Side-chain substitutions in a minibinder against a Moraxella plasmid stabilization protein

The target was a plasmid stabilization protein from Moraxella.

Target sequence: MYTVQASTEFVADFEQIIDDILQNYTQAYAEKIALMLDIQLETLKQSPKIYTTAPFSKNYRRFIIDGKYTAFYKIDEQNHTVILLNIFPSIRDLEVLLK

Starting minibinder sequence: MKMTKEEVIEEIKKRMEEISKEKSPEERAKRLSALRKLLNELTAGFSDEDRAEAKFYLLLSFTNNRKDVV

Folding the sequences together gives this model.
């Protein structure tokens, strides 16, 4: 069973998403998105390879939340750890945003 | 007075539990905003990694306030 760690970049991205939701939508929607992310993290602990690799890298994998946000992660096989890298609105040019 | 990362996370857990008892969405949002401000104050001296970890815990704890949908 893998552990899940969030990079500082992922936490900043997620905080921005939550703040945008709170400013433009509702508290209830922010709570829904946080719940959906938490469910995905539990899935990754058990099945880290369940999602496909990203088109721009064999080492990065992605999943989508509510059809609106794409989260990227990689797997540290040696340490049995999923590392959350970034999360963005799904319609952005993700190759430009990731380095 | 300085708190460790673990003490800050435990304080967040306690306050989130109290917030989860509040049935008013408007009052929950107000208390969550205040808790986020408190977190910033308590973690001001932390490394970037420790501050991010505590913040991530708080942001994901929104799920505890909505577990009735699961």
């Amino acid at each position: 069973m893998y552990t899940v760690q969030a990079s500082t970049e992922f936490v900043a991205d997620f905080e921005q998403i939550i703040d945008d939701i709170l400013q433009n939508y509702t508290q209830a929607y922010a709570e829904k998105i946080a719940l959906m992310l938490d469910i995905q993290l539990e899935t990754l602990k058990q099945s880290p390879k369940i999602y496909t690799t990203a088109p721009f890298s064999k080492n990065y994998r992605r999943f989508i939340i509510d059809g609106k946000y794409t989260a990227f992660y990689k797997i540290d096989e040696q340490n049995h750890t999923v590392i959350l890298l970034n999360i963005f609105p799904s319609i952005r040019d993700l190759e430009v945003l990731l380095k | 007075m300085k708190m460790t990362k673990e003490e800050v996370i435990e304080e967040i857990k306690k306050r989130m539990e109290e917030i989860s008892k509040e049935k008013s969405p408007e009052e929950r949002a107000k208390r969550l905003s205040a808790l986020r401000k408190l977190l910033n104050e308590l973690t001001a001296g932390f490394s970037d990694e420790d501050r991010a970890e505590a913040k991530f815990y708080l942001l994901l704890s929104f799920t505890n306030n909505r577990k009735d949908v699961v």

All structures and effects on binding described here were predicted by computer, and none was measured.

1. The first candidate, P25E/L32I/N64I, was predicted to improve binding over the starting design. Pro25, in the binder's second helix, had made no steady contact with the target. Glu25 lay against target Gln27 and Ala28 and hydrogen-bonded to their backbone. These residues begin a helix, where exposed amide groups are natural partners for a carboxylate. Binder Ile32 only grazed target Gln27, as the leucine had, and position 64 made no lasting contact in either form. Binder Arg66 also gained a contact with target Leu35. The new hydrogen bonds offered a plausible explanation, but the three substitutions came together and none could be credited alone. All were carried forward in the reference, the best design so far.

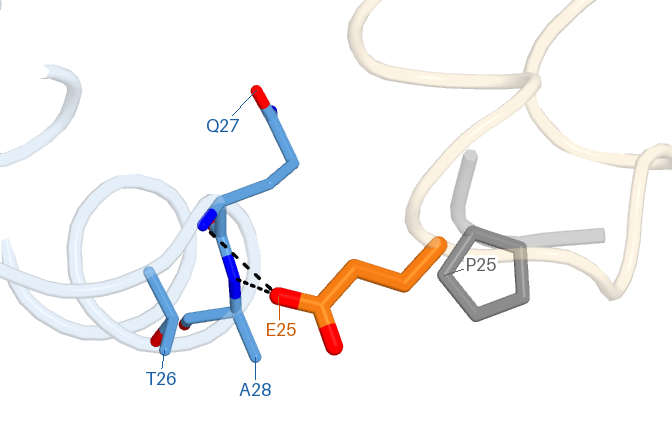
P25E beside target Thr26, Gln27 and Ala28, with the old side chain in gray, the new one in orange and target residues in blue. Each close-up shows one of several predicted models, with close polar atoms joined by dashes; the discussion ignores those that don't recur across predictions.

2. With E25K, computed binding went down. Lys25 kept neither the hydrogen bonds nor the packing that binder Glu25 had made with target Gln27 and Ala28. A lysine side chain cannot accept hydrogen bonds from backbone amides, and its charge is poorly suited to the partially positive start of a helix. The result supported a real role for the glutamate, which stayed in the reference.

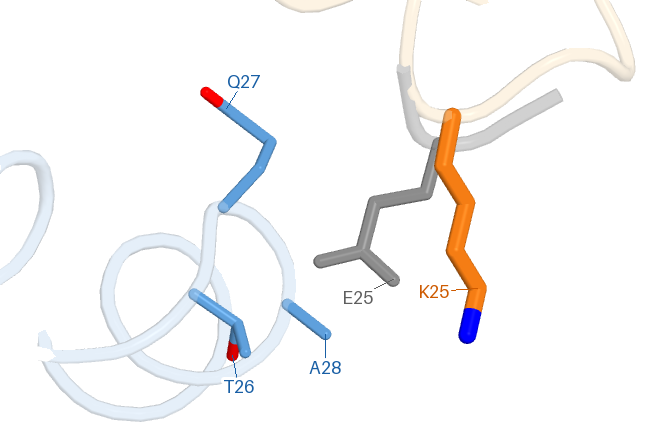
E25K beside target Thr26, Gln27 and Ala28.

3. K67M made the modelled interaction much weaker. Lys67, in the loop after the binder's third helix, had no persistent partner on the target, yet the methionine candidate could not be placed on the target with confidence. The contacts did not explain this loss. Lys67 was retained.

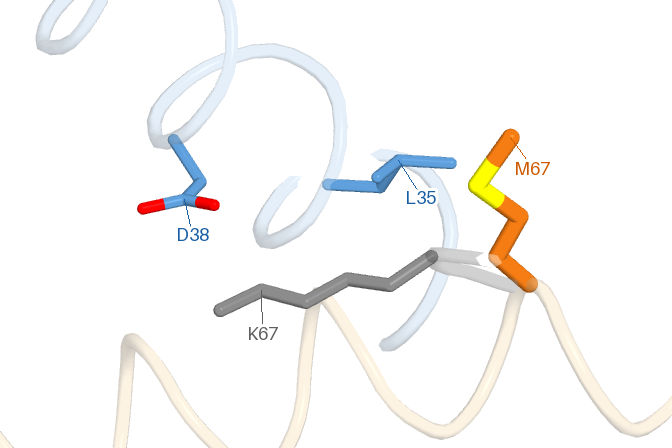
K67M, overlaid on the reference pose, near target Leu35 and Asp38.

4. T63A was predicted to improve binding greatly. In the binder's third helix, Thr63 had rested against target Ala34 and Leu35, and Ala63 touched the same residues. Nearby, binder Asn65 came into contact with target Glu31. Threonine branches close to the backbone and is less favorable in a helix than alanine, so the smaller residue may have steadied the helix or let it settle more comfortably against the target. This candidate became the reference.

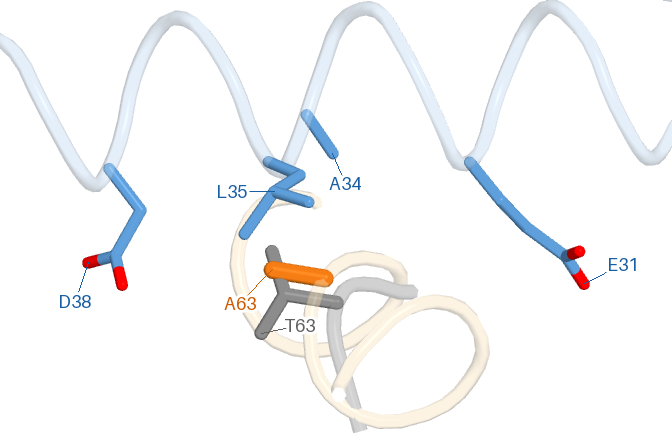
T63A among target Glu31, Ala34, Leu35 and Asp38.

5. Computed binding fell steeply with A29L. Leu29, in the binder's second helix, touched target Gln27 just as the alanine had, but its neighbors lost contacts. Binder Glu25 gave up both its hydrogen bond and its packing with target Ala28, and binder Arg28 lost its salt bridge to target Glu31. The larger side chain probably acted as a wedge, holding this part of the helix away from its polar partners. Ala29 was kept.

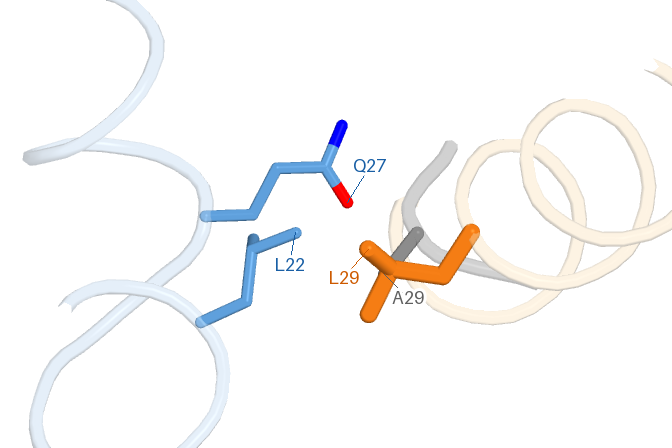
A29L near target Leu22 and Gln27.

6. The combination E25T/F56M/A63M was predicted to impair binding severely, and it gave no reliable model of the complex. In the reference, binder Glu25 bonded to the target backbone and binder Ala63 sat against target Ala34 and Leu35. Binder Phe56, in the third helix, occupied a hydrophobic pocket lined by target Ala6, Phe10, Val11, Phe14, Leu37, Leu41 and Leu84. Threonine might have been too short for the first role, and methionine too large for the second or too flexible for the third. The effects could not be separated, and none of the substitutions was adopted.

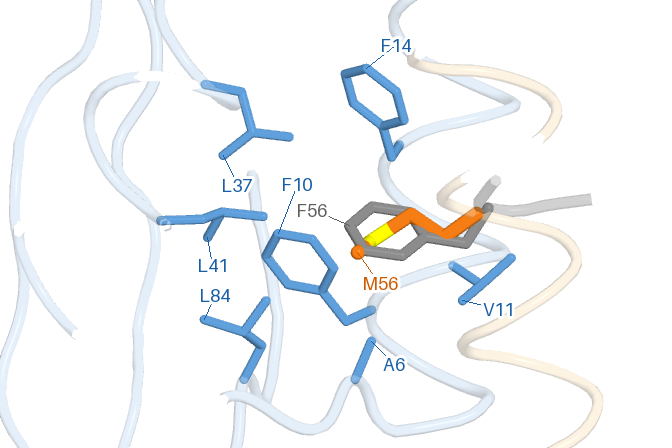
F56M among target Ala6, Phe10, Val11, Phe14, Leu37, Leu41 and Leu84.

7. E49Q left computed binding essentially unchanged. Glu49, in the binder's third helix, had only brushed target Thr8, and Gln49 made similarly faint contact with Ala6 and Thr8. The glutamate had no salt bridge with the target to lose, which probably explained why its charge was dispensable. The reference remained as it was.

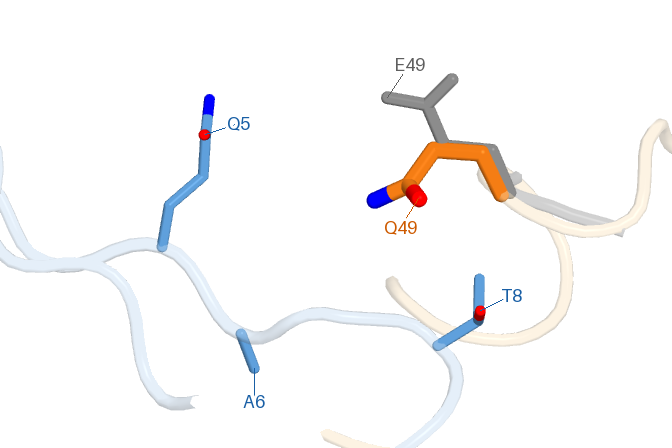
E49Q near target Gln5, Ala6 and Thr8.

8. For E25M/R28Y/D48E, the modelled interaction got far weaker, and no trustworthy binding arrangement emerged. Methionine could not reproduce the hydrogen bonds of binder Glu25 to target Gln27 and Ala28, and tyrosine lacked the charge with which binder Arg28 had paired with target Glu31. Binder Asp48, in the third helix, had made only glancing contact with target Thr8, and its replacement kept the negative charge. The loss of two neighboring polar anchors seemed the likelier cause, although no substitution was tested alone. The candidate was set aside.

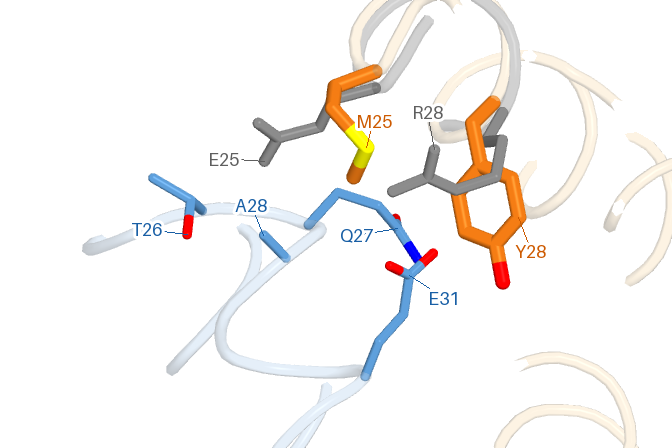
E25M and R28Y, overlaid on the reference pose, beside target Thr26, Gln27, Ala28 and Glu31.

9. K55H/L60A/R66T also sent computed binding sharply down, leaving the binder's position uncertain. All three sites lay in the binder's third helix. Lys55 had rested on target Val11 and formed a salt bridge with Glu15, Leu60 had covered target Leu37 and Asp38, and Arg66 had lain against target Glu31 and Leu35. Each replacement was shorter, and histidine is mostly uncharged at neutral pH. Packing and charge pairing may therefore have suffered together, in unknown proportions. The reference kept all three original residues.

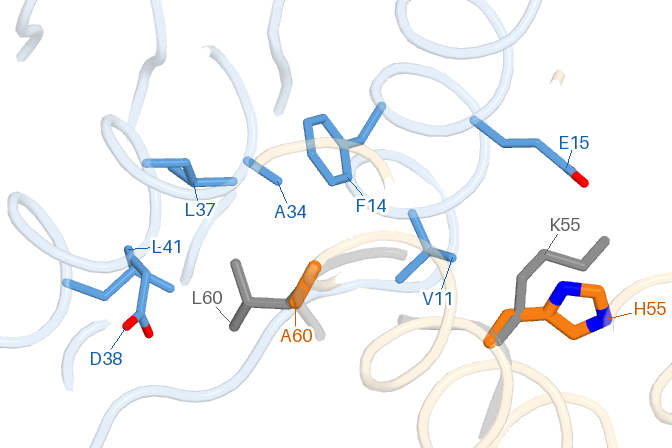
L60A and K55H, overlaid on the reference pose, among target Val11, Phe14, Glu15, Ala34, Leu37, Asp38 and Leu41.

10. On its own, K55N was predicted to impair binding greatly. Binder Lys55 had used both parts of its side chain, the hydrocarbon stem against target Val11 and Glu15 and the charged tip in the salt bridge to Glu15. Short, neutral asparagine could hardly do either job, and the candidate had no dependable bound model. This suggested a need for both reach and positive charge, consistent with the previous candidate's histidine. Lys55 stayed.

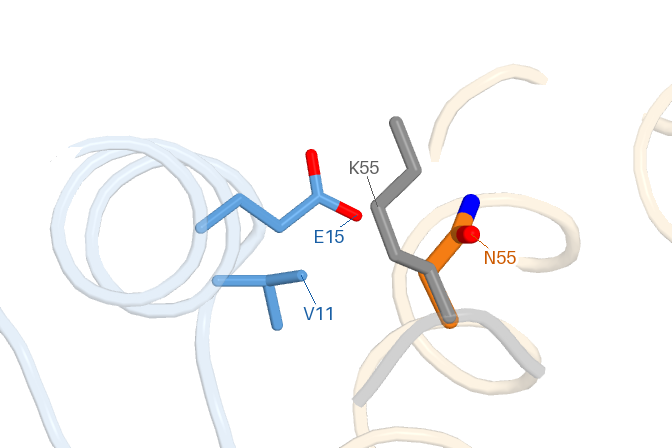
K55N beside target Val11 and Glu15.

11. The modelled interaction became much weaker with L59E. Leu59, roughly a helical turn from Phe56 in the binder, had nestled against target Phe14 and Glu15. With glutamate there, the complex could no longer be modelled with confidence. The substitution would have put a carboxylate against a nonpolar ring and beside another negative charge, so the cost of shedding water and electrostatic repulsion probably both contributed. The leucine was retained.

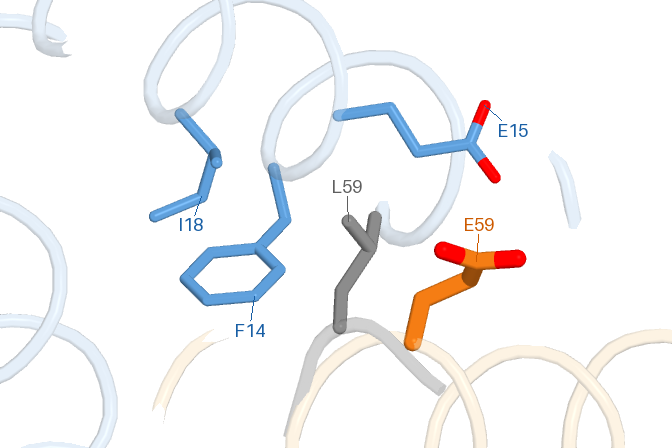
L59E beside target Phe14, Glu15 and Ile18.

12. R36T brought a large drop in computed binding. From the binder's second helix, Arg36 had formed salt bridges with target Glu15 and Asp19, which lie one turn apart on the same helix. Arginine's long chain and broad, charged head suit such a pair of acids, whereas threonine offers neither reach nor charge. The candidate found no convincing placement, suggesting that these bridges helped to position the binder. Arg36 remained in the reference.

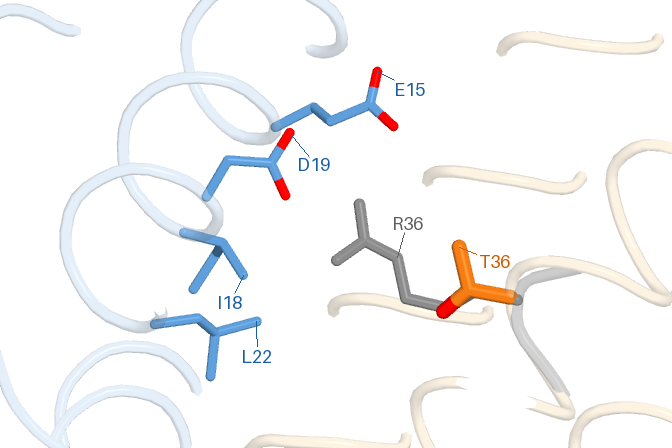
R36T, overlaid on the reference pose, near target Glu15, Ile18, Asp19 and Leu22.

13. With F62M, the modelled interaction got stronger. Met62, in the binder's third helix, touched target Ile18, Ala30 and Glu31, the same residues as the phenylalanine, so new partners did not account for the gain. A slender, flexible side chain may have fitted between the two target helices more easily than a rigid ring while remaining hydrophobic. The substitution was carried into a new reference.

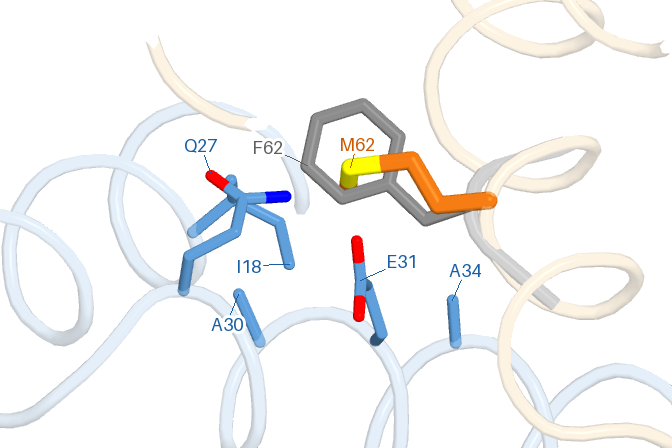
F62M among target Ile18, Gln27, Ala30, Glu31 and Ala34.

14. R66Y was predicted to make little difference to binding. Binder Arg66 had formed a salt bridge with target Glu31 in the starting design, but in this reference it simply lay along Glu31, Lys32 and Leu35. Tyr66 covered the same residues. A large side chain able to span this surface apparently sufficed, with or without a positive charge. As there was no clear gain, the arginine was kept.

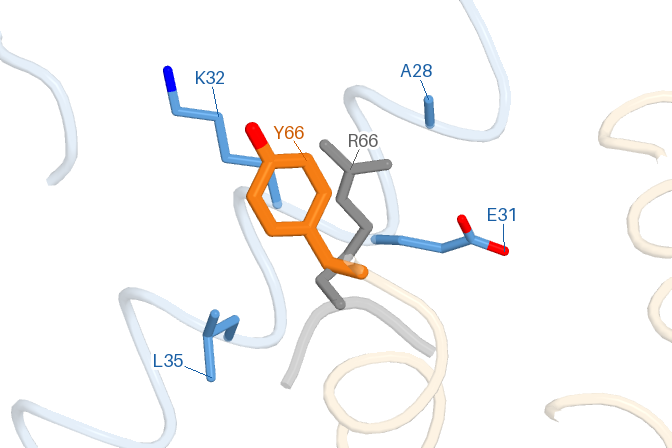
R66Y beside target Ala28, Glu31, Lys32 and Leu35.

15. A29L, tried again in the reference that now carried Met62, was once more predicted to impair binding severely. Binder Ala29 had touched target Gln27, and the leucine reached Leu22 as well. The added hydrophobic contact evidently did not compensate for the extra bulk. This time the contacts showed no specific loss, but the two results together suggested that the position had little spare room. Ala29 stayed.

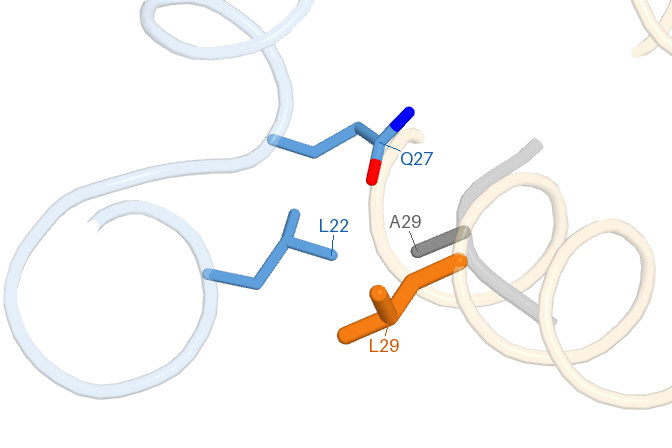
A29L beside target Leu22 and Gln27.

16. Computed binding held about level with A63S. In this reference, binder Ala63 touched target Leu35, and Ser63 touched both Ala34 and Leu35. Serine has a hydroxyl group, like the original threonine, but lacks its branching methyl. Its tolerance suggested that size and shape, more than polarity, had been the threonine's drawback. The reference kept alanine.

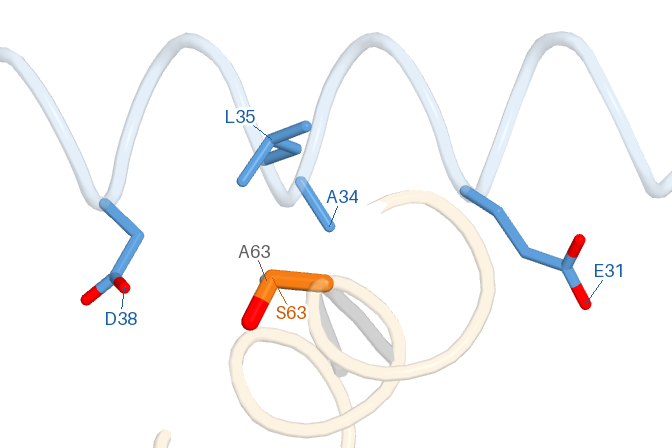
A63S among target Glu31, Ala34, Leu35 and Asp38.

17. F56I made the modelled interaction far weaker, and the binder's placement became unreliable. The ring of binder Phe56 had filled the pocket formed by target Ala6, Phe10, Val11, Phe14, Leu37, Leu41 and Leu84. Isoleucine is also hydrophobic, but it is shorter and branched, and probably could neither fill the cavity nor match the contacts with its aromatic walls. The result agreed with the earlier candidate containing Met56, and here the position was tested alone. Phe56 was retained.

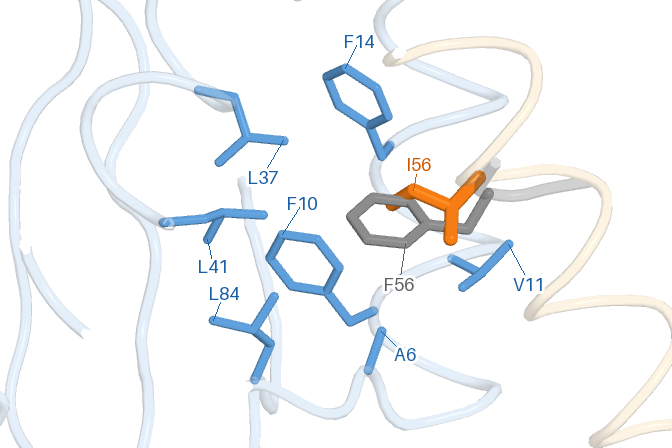
F56I among target Ala6, Phe10, Val11, Phe14, Leu37, Leu41 and Leu84.

18. I12V had no appreciable effect on computed binding. Position 12 lay in the binder's first helix, and neither isoleucine nor valine made sustained contact with the target. Removing one carbon away from the interface was apparently tolerated, and the reference did not change.

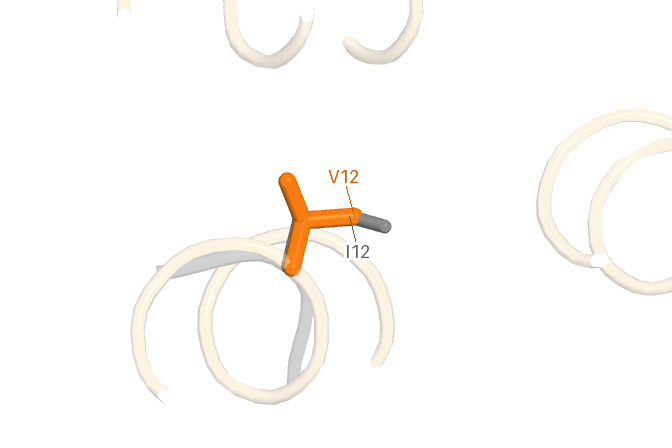
I12V in the binder, with no target residue close enough to be drawn.

The best design overall was candidate 13, which carried P25E/L32I/F62M/T63A/N64I. It was predicted to bind far better than the starting design, and its interface was modelled with confidence.

Final minibinder sequence: MKMTKEEVIEEIKKRMEEISKEKSEEERAKRISALRKLLNELTAGFSDEDRAEAKFYLLLSMAINRKDVV

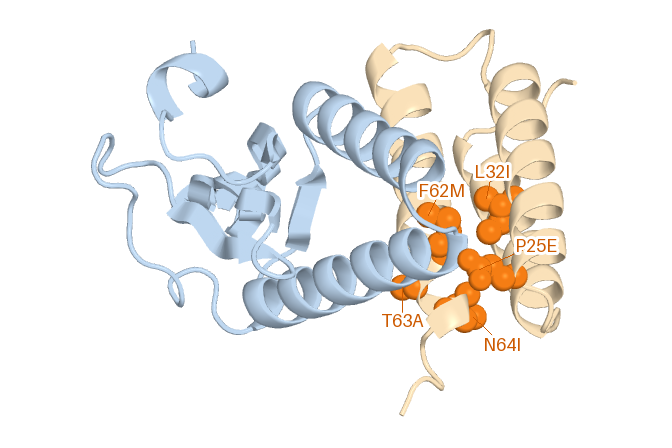
The final complex, with the target in pale blue, the binder in pale orange and the side chains that differ from the start as orange spheres.

The predictions favored a binder whose third helix supplied a hydrophobic center. That meant an aromatic ring at position 56 for the pocket around target Phe10, Phe14 and Leu37, and leucine at 59 against target Phe14. Binder Ala52 and Leu60 flanked these residues, although neither was varied alone. Farther along, the predictions preferred flexible methionine to phenylalanine at 62, and small alanine or serine to threonine at 63. Position 66 accepted arginine or tyrosine across target Glu31, Lys32 and Leu35.

Around this center, the models favored long, positive side chains at binder positions 36 and 55, facing target Glu15 and Asp19, and glutamate at 25 for the backbone of target Gln27 and Ala28. Binder Arg28 and Asn65 made polar contacts with target Glu31, though their individual worth was not tested. The changes to avoid, by these predictions, were bulk at binder position 29, a positive charge at 25, a negative charge at 59, a smaller aliphatic residue at 56, and short, neutral residues at 36 or 55. Keeping binder Lys67 was also favored, for reasons the contacts did not reveal.